Interviewer: Which surface of the target does this binder cover? The target is the organic solvent tolerance-like N-terminal domain-containing protein from Alphaproteobacteria, and the binder is a nanobody, numbered here straight along its chain.
The target sequence: MTKVGGNITRRLAVLAGCALVVAPPALAHRSQTVLTTVLWNAATSILEVTHRFHNADAEAWLSQQRTGGGAETIDISIVRNQAQVMLYVEGHFALTDSGRAIALQPLGAEIEGEALLIYQECRLAQPPKALAINNQIFRDVFEGQTNLVNVRLAQRTRTLIFSGADGVKKAEGLL
The starting nanobody: QVQLQESGGGLVQAGGSLRLSCAASGNTEGTGIIGWYRQAPGKEREFVAAIIISGNAAYADSVKGRFTISRDNAKNTVYLQMNSLKPEDTAVYYCASGGLSYWGQGTQVTVSS

Predicted starting complex, target first:
């Protein structure tokens, strides 16, 4: 079985520390929320992005993409369905730095408990200076969708919240 | 905006092979993953294969072992090598990117018995 994105590298262990700004028990019991972590890894010069959301929300999106298919067409544990969600995510999360688009490259996906994690990255010559973010993931699926973005640059962290008709938001004060 | 153009479709006998190409041009942001879909007459569009920029790939069960997706990142082109073709592979084949917002025009594949 070929996995989309292949094996996940050790960079995943670094991302776990960025979830501290979100109350885990409340987030773990809710659907219709995406938690995205944007982490600058100075040792590798990589901007690391992880999206975490409930399996059932991904399956709800998959069910909207298909009619007449069997249960396997929406089962998020199947790698080809994870690949389709990765395709969707790539077009529904946007980063710019100082007005220039950051081209995030997909790395892969994995299931962790009842959540799907989707990994992206971009190598930058310099730390980002003025990030602007638009997180639209599943906001076309659920009216009550609320997306959180934790941005960590150097020793500073900011949380952005996206709901309703929210558009681009700036992660100000991080440098 | 990215433009996607498929090529390489045609008529082939069962057991034969075809190689499809999906060339991306313009703003290639959002082509880190590209997927192939197909739609046969009277059926819903279905997933065929997808590939990320590193080369890792996923396939539908119906094509696994017969089709191979690959990419040439220098040419911004994704290929679908289709071997051991069957009449049920007859469809219009589309490539897609950009959160499924950008699709090519499609290329017809017809497999005769």
């Amino acid at each position: 079985m070929t996995k989309v994105g292949g094996n996940i590298t050790r960079r995943l262990a670094v991302l776990a520390g960025c979830a501290l700004v979100v109350a885990p028990p409340a987030l773990a019991h809710r659907s219709q929320t995406v938690l995205t972590t944007v982490l600058w890894n100075a040792a590798t010069s990589i901007l690391e992005v992880t999206h975490r959301f409930h399996n059932a929300d991904a399956e709800a999106w998959l069910s909207q993409q298909r009619t007449g298919g069997g249960a396997e067409t929406i089962d998020i544990s199947i790698v080809r369905n994870q690949a389709q969600v990765m395709l969707y995510v790539e077009g529904h999360f946007a980063l710019t730095d100082s007005g220039r688009a950051i081209a995030l490259q997909p790395l892969g996906a994995e299931i962790e408990g009842e959540a799907l994690l989707i990994y992206q990255e971009c190598r930058l010559a310099q730390p980002p200076k003025a990030l602007a973010i638009n997180n639209q993931i599943f906001r076309d699926v659920f009216e009550g969708q609320t997306n959180l973005v934790n941005v960590r640059l150097a020793q500073r962290t900011r949380t952005l919240i996206f709901s309703g008709a929210d558009g681009v938001k700036k992660a100000e004060g991080l440098l | 905006q990215v433009q996607l153009q498929e090529s390489g479709g045609g008529l082939v006998q069962a057991g034969g092979s075809l190689r499809l190409s999906c060339a991306a041009s313009g703003n290639t942001e959002g082509t880190g993953i590209i997927g192939w879909y197909r739609q046969a007459p009277g059926k819903e569009r279905e997933f065929v294969a997808a590939i990320i920029i590193s080369g890792n790939a996923a396939y539908a069960d119906s094509v696994k072992g017969r089709f191979t997706i690959s990419r040439d990142n220098a040419k911004n082109t994704v290929y679908l090598q289709m071997n051991s073709l069957k009449p049920e592979d007859t469809a219009v084949y589309y490539c897609a990117s950009g959160g499924l917002s950008y699709w090519g025009q499609g290329t017809q594949v017809t497999v005769s018995s």

Designer: It covers a mostly helical face, edged by strands. On the helices, the target's Met86 and Leu87 offer a greasy patch, with Trp61 nearby and Arg80, Gln84 and Glu90 adding charge and polarity. The strands contribute Gln105, Pro106 and Leu107.

The binder's Ile33, in the first binding loop (CDR1), packs on Met86, Leu87, Glu90 and Pro106. The backbones of its Gly32 and Ile33 hydrogen-bond to Glu90. In CDR3, Gly99 pairs backbone to backbone with the target's Leu87, and Leu100 packs on Trp61 and Leu87. Framework residue Asp61 forms a salt bridge with the target's Arg80, although Glu72, of like charge, is close. Nothing here was measured at the bench: the structures and the effects on binding are all computed predictions.

Interviewer: How are the changes judged?

Designer: Each round alters the reference, the best design so far. A replacement is carried forward only if the result is predicted to beat it.

Interviewer: Round 1 is I53R, in CDR2. What does the old residue do?

Designer: The binder's Ile53 packs on the target's Gln105, a greasy side chain against a polar one. With arginine there, the design is a better predicted binder, so Arg53 joins the reference. The new side chain hydrogen-bonds to Gln105, and a polar partner probably suits that glutamine better.

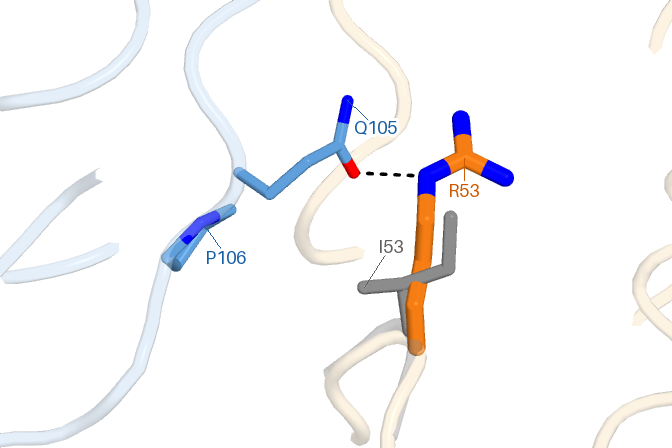
I53R, with the old side chain in gray, the new one in orange and the target's Gln105 and Pro106 in blue. Only one of the repeated predictions is pictured each time, with dashes for its possible hydrogen bonds; the text counts only contacts that most of the models share.

Interviewer: Round 2 moves to CDR1 with I33F. What is at stake?

Designer: Ile33 packs on the target's Met86, Leu87, Glu90 and Pro106, and its backbone hydrogen-bonds to Glu90. The replacement is predicted to diminish binding greatly, and the reference stands. The model no longer settles on a placement for the binder. Phenylalanine is also greasy, so size is the likelier problem: the larger ring may not fit where isoleucine does.

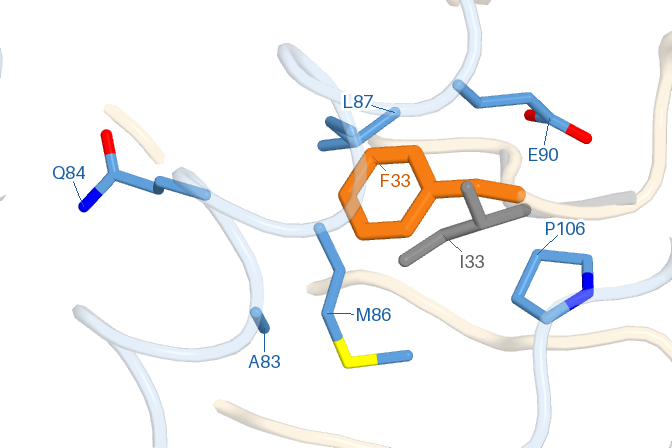
I33F laid onto the reference's pose, with the target's Met86, Leu87, Glu90 and Pro106 among the residues drawn.

Interviewer: Round 3 is G99A, in CDR3.

Designer: Gly99 has no side chain. Its contribution is the backbone-to-backbone hydrogen bond with the target's Leu87. The alanine version is a far poorer predicted binder and is dropped. Ala99 now rests against the target's Gly91, and the bond to Leu87 is gone. Even one added methyl group may be too much here.

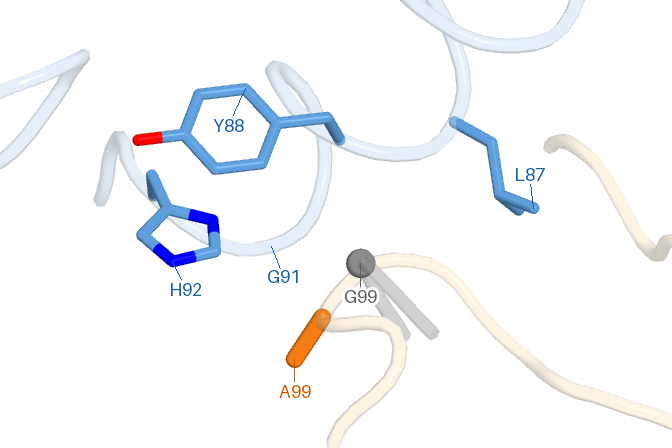
G99A beside the target's Leu87, Tyr88, Gly91 and His92.

Interviewer: Round 4 puts a larger greasy residue at the same place: G99L.

Designer: The same backbone bond to the target's Leu87 is at risk. Binding is again predicted to fall sharply, leaving the reference as it was. No dependable placement emerges for Leu99, so there are no new contacts to read. Added bulk is the likely fault, in line with the alanine result.

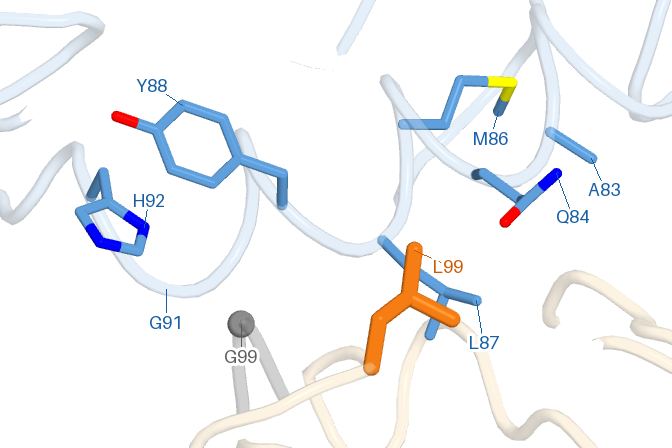
G99L laid onto the reference's pose, near the target's Leu87, Tyr88, Gly91 and His92.

Interviewer: Round 5 pairs two replacements, N56E + L100V. What do the old residues touch?

Designer: Asn56, in CDR2, packs on the target's Gly5. Leu100, in CDR3, packs on Trp61 and Leu87. Together the changes make a far poorer predicted binder, and neither is kept. Glu56 only grazes the target's Leu107, while Val100 keeps Leu87 but loses Trp61. The shorter valine probably reaches less far, but the pair can't be untangled.

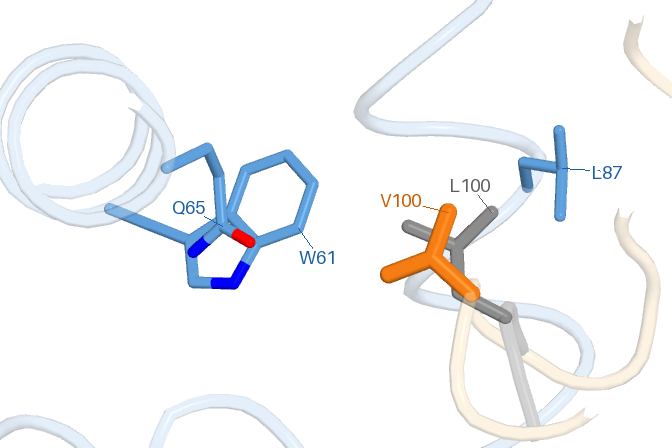
L100V, with the target's Trp61, Gln65 and Leu87.

Interviewer: Round 6 is I33N + N56S.

Designer: Ile33 sits in its greasy contacts with the target's Met86, Leu87 and Pro106, beside Glu90; Asn56 packs on Gly5. This pair, too, is predicted to diminish binding by a wide margin, so both old residues stay. The model can't place either new side chain reliably. A polar asparagine probably suits the greasy surroundings of position 33 poorly, though the round doesn't isolate it from N56S.

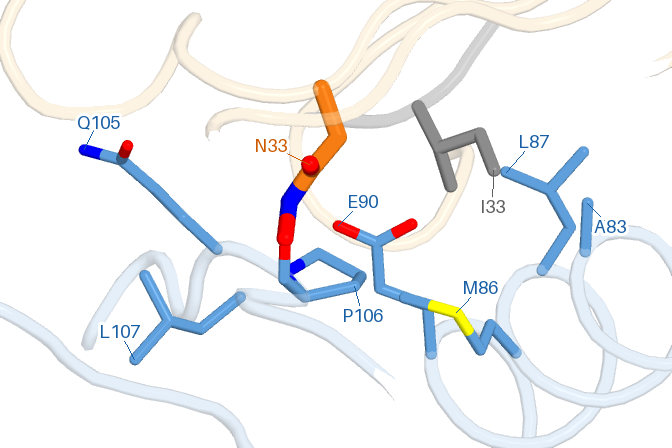
I33N, with the target's Met86, Leu87, Glu90 and Pro106 among the residues drawn.

Interviewer: Round 7 is T31V + I52L, one change in CDR1 and one in CDR2.

Designer: Thr31 makes only slight contact with the target's Glu90, whereas Ile52 packs on Pro106 and Leu107. The double change is a poorer predicted binder, a plain loss, and isn't adopted. Val31 still just brushes Glu90. Leu52 keeps Pro106, gives up Leu107 and picks up Val4 and Met86. Those contacts don't explain the drop, and the two changes aren't separated.

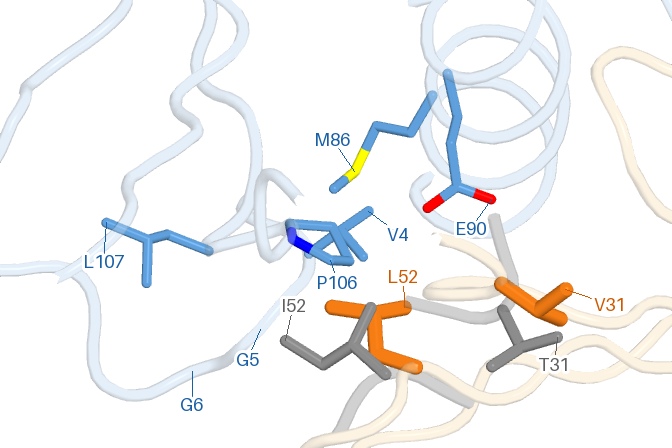
T31V + I52L, with the target's Val4, Met86, Glu90, Pro106 and Leu107 among the residues drawn.

Interviewer: Round 8 returns to CDR3 with G99T.

Designer: Once more the old contribution is Gly99's backbone bond with the target's Leu87. With threonine, predicted binding is much weaker, and glycine remains. The modelled interface loses its definite arrangement. Threonine is small and partly polar, so polarity doesn't seem to rescue the position; having any side chain at all looks like the difficulty.

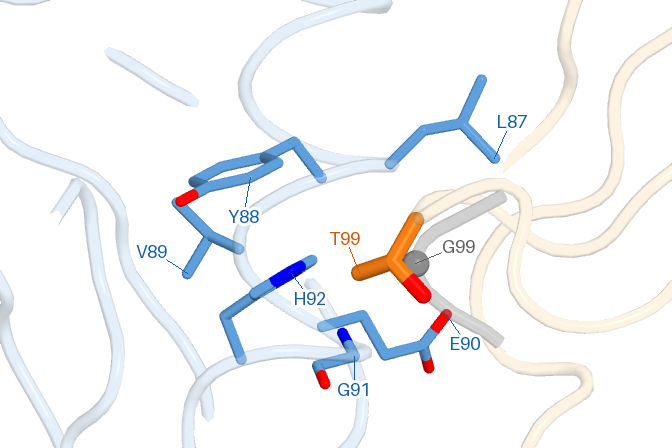
G99T laid onto the reference's pose, with the target's Leu87, Glu90, Gly91 and His92 among the residues drawn.

Interviewer: Round 9 is S54H + A96N. Do these residues do much at the interface?

Designer: Little that is visible. Ser54, in CDR2, has no lasting contact with the target, and Ala96, in CDR3, just meets Leu87. Even so, the pair makes a far poorer predicted binder, and the reference is unchanged. Neither His54 nor Asn96 gets a trustworthy position. The old contacts are too slight to explain so large a loss, and nothing shows which change matters more.

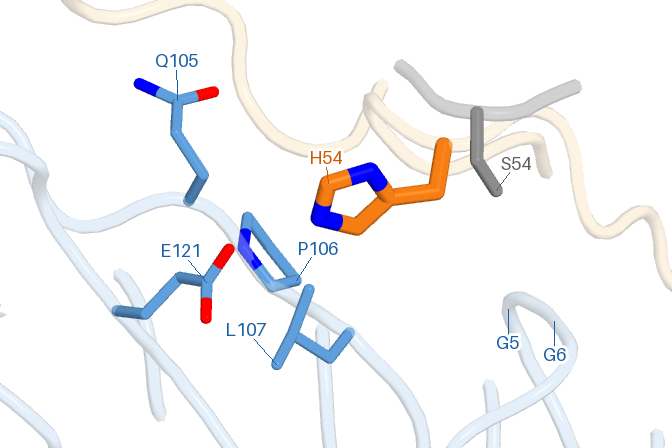
S54H laid onto the reference's pose, with the target's Gln105, Pro106, Leu107 and Glu121 among the residues drawn.

Interviewer: Round 10 tests position 52 alone, with I52Q.

Designer: Ile52 packs on the target's Pro106 and Leu107, both greasy. Glutamine is predicted to diminish binding heavily, so isoleucine stays. The prediction gives Gln52 no clear resting place. The likely reason is polarity: glutamine is about as long as the leucine of round 7 but much less at home against greasy neighbors.

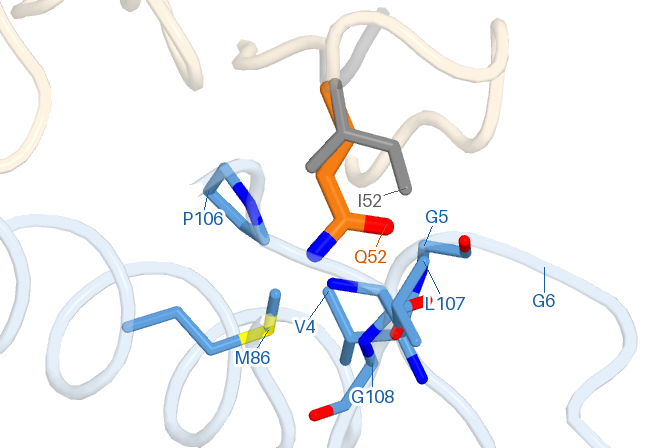
I52Q laid onto the reference's pose, with the target's Val4, Met86, Pro106 and Leu107 among the residues drawn.

Interviewer: Round 11 is G32Y, in CDR1.

Designer: Gly32 has no side chain to offer, but its backbone hydrogen-bonds to the target's Glu90. Tyrosine here gives a far poorer predicted binder, and the change is discarded. The model is unsure how the altered loop would sit. A large ring in place of a bare hydrogen probably crowds this close approach.

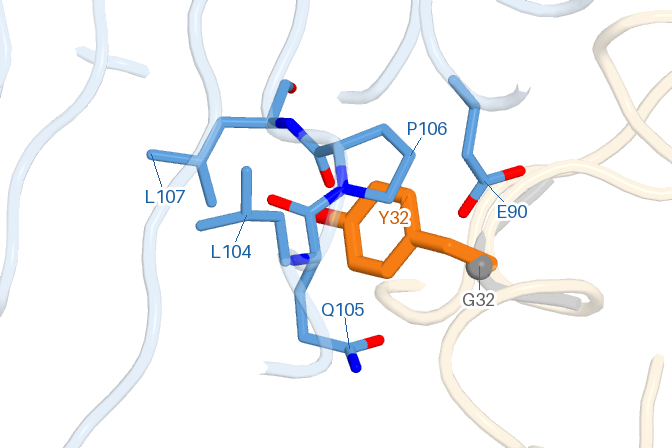
G32Y laid onto the reference's pose, with the target's Glu90, Leu104, Gln105, Pro106 and Leu107.

Interviewer: Round 12 is Y59N + G99Q.

Designer: Tyr59, at the end of CDR2, lightly touches the target's Arg80, and Gly99 holds its backbone bond with Leu87. The combination is predicted to bind much less well than the reference, which carries on. Neither new residue can be placed with confidence. Gln99 is a likely contributor, since other side chains fail there alone, but the share due to Asn59 is unknown.

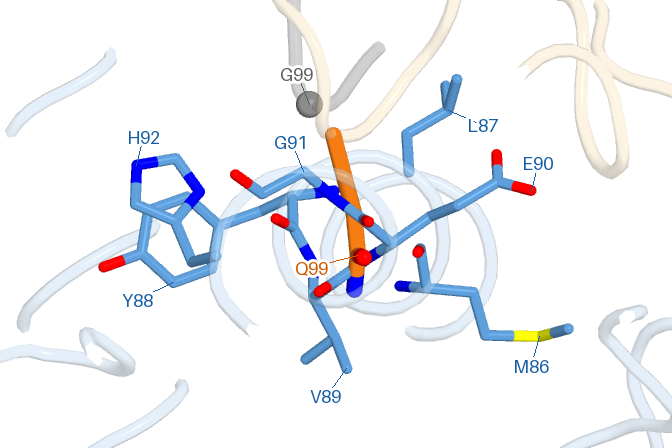
G99Q laid onto the reference's pose, with the target's Leu87, Tyr88, Glu90 and Gly91 among the residues drawn.

Interviewer: Round 13 is T31F + G98A.

Designer: Both old residues touch the target only faintly, Thr31 at Glu90 and Gly98 at Gly91. The outcome is a large predicted loss, and both are retained. No firm arrangement comes out of the model. Each replacement adds bulk close to the target, which may be the trouble, but the round can't say where.

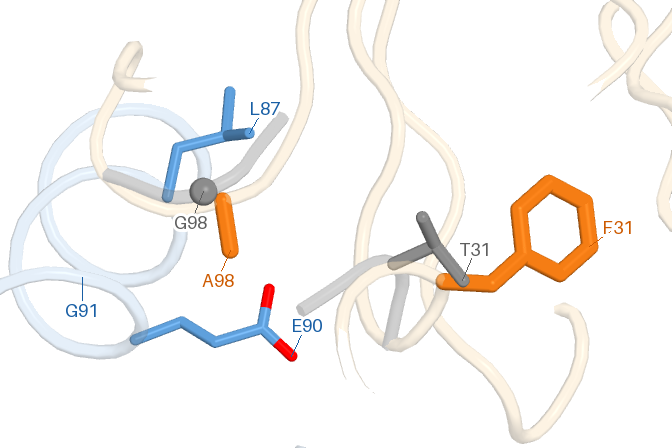
T31F + G98A laid onto the reference's pose, near the target's Leu87, Glu90 and Gly91.

Interviewer: Round 14 is S54Y + Y59F, both in CDR2.

Designer: Ser54 has no steady partner on the target, and Tyr59 skims Arg80. This pair is predicted to boost binding, so Tyr54 and Phe59 join Arg53 in the reference. Tyr54 packs on the target's Gln105 and Leu107 and hydrogen-bonds to Glu121, while Phe59 still only skims Arg80. The new contacts point to Tyr54, whose ring can pack while its hydroxyl bonds, but the two changes aren't tested apart.

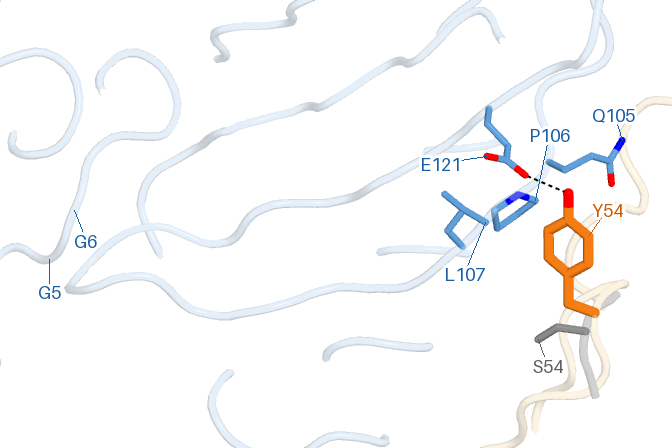
S54Y, with the target's Gln105, Pro106, Leu107 and Glu121 among the residues drawn.

Interviewer: Round 15 tries a charged side chain in CDR3, G99R.

Designer: At stake is the familiar backbone pairing of Gly99 with the target's Leu87. Arginine makes a far poorer predicted binder, and the updated reference holds. The binder's placement becomes uncertain. The positive charge brings no visible gain despite Glu90 nearby, so bulk again seems the simplest explanation.

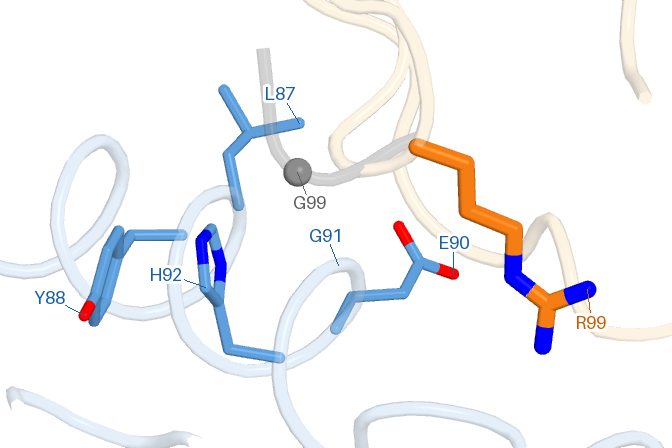
G99R, with the target's Leu87, Tyr88, Glu90, Gly91 and His92.

Interviewer: Round 16 is G32L + Y54T, the second of them at a recently changed position.

Designer: Gly32's backbone bonds to the target's Glu90. Tyr54 packs on Gln105 and Leu107 and bonds to Glu121. Changing both is predicted to diminish binding greatly, so both stay. Neither Leu32 nor Thr54 finds a settled position. Threonine is too small to replace the tyrosine ring's packing, and leucine adds bulk at position 32; either could be responsible.

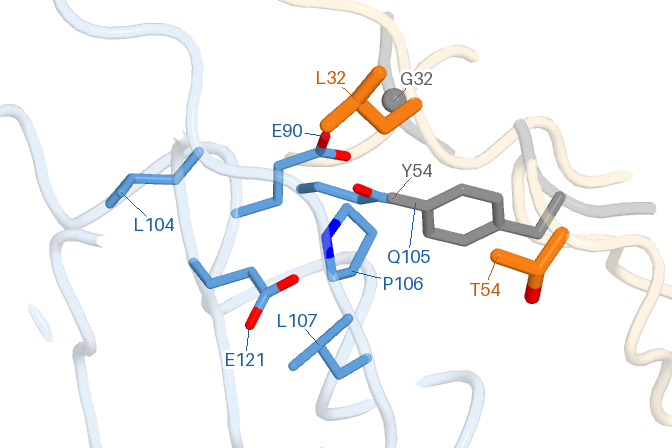
G32L + Y54T, with the target's Glu90, Gln105, Leu107 and Glu121 among the residues drawn.

Interviewer: Round 17 is I33D + G35W.

Designer: Ile33 has its greasy packing and its backbone bond to the target's Glu90, while Gly35 scarcely meets Leu87. The result is a far poorer predicted binder, and the reference keeps both residues. The interface can't be modelled with any certainty. Asp33 would bring a negative charge close to the target's Glu90, a probable source of repulsion, though the bulky Trp35 may be as much to blame.

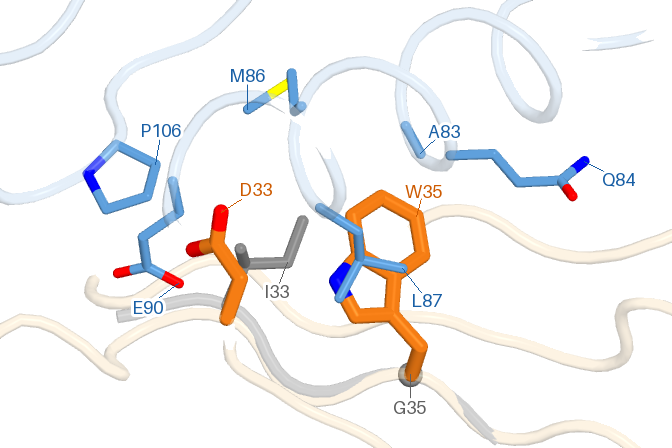
I33D + G35W laid onto the reference's pose, with the target's Met86, Leu87, Glu90 and Pro106 among the residues drawn.

Interviewer: Round 18 is E29L, in CDR1.

Designer: Glu29 packs on the target's Ala103, in a loop at the edge of the interface. Leucine there is predicted to cost a great deal of binding, and glutamate stays. Leu29 has no reliable placement. The change removes a negative charge, but one contact with an alanine doesn't explain a loss this large.

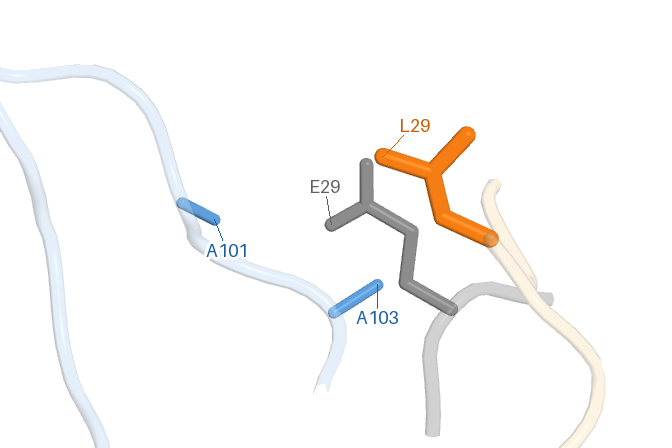
E29L, with the target's Ala101 and Ala103.

Interviewer: Which design ends up best?

Designer: The reference from round 14, carrying I53R + S54Y + Y59F. It is predicted to be a far better binder than the starting nanobody.
The final sequence: QVQLQESGGGLVQAGGSLRLSCAASGNTEGTGIIGWYRQAPGKEREFVAAIIRYGNAAFADSVKGRFTISRDNAKNTVYLQMNSLKPEDTAVYYCASGGLSYWGQGTQVTVSS

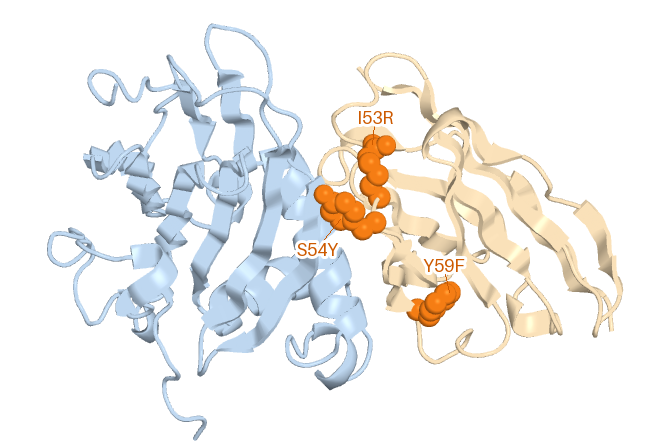
The whole final complex, with the target in pale blue, the binder in pale orange and the side chains that differ from the start as orange spheres.

Interviewer: What does this target want from a binder?

Designer: The predictions favor a compact greasy residue at position 33, against the target's Met86, Leu87 and Pro106. Isoleucine outdoes phenylalanine there; asparagine and aspartate also fail, though only alongside other changes. Position 52 favors isoleucine against Pro106 and Leu107. Glutamine fails alone, and leucine falls short in a pair. Leu100, which reaches Trp61 and Leu87, looks worth keeping, but its valine version is never tested alone.

Glycine is favored at position 99, where alanine, leucine, threonine and arginine each fail alone. It is also favored at position 32, where tyrosine fails alone and leucine fails in a pair. Both glycines bring their backbone to the target, so side chains there are best avoided.

Toward the strands, polar reach helps: Arg53 for Gln105, and probably Tyr54 for Gln105, Leu107 and Glu121. Phe59 comes along with Tyr54, its own value unproven. Glu29 is best left alone, even though its contacts don't say why. The framework's Asp61, facing Arg80, and Tyr37, which hydrogen-bonds to Gln84 and packs on Leu87, also look useful, but no round tests them.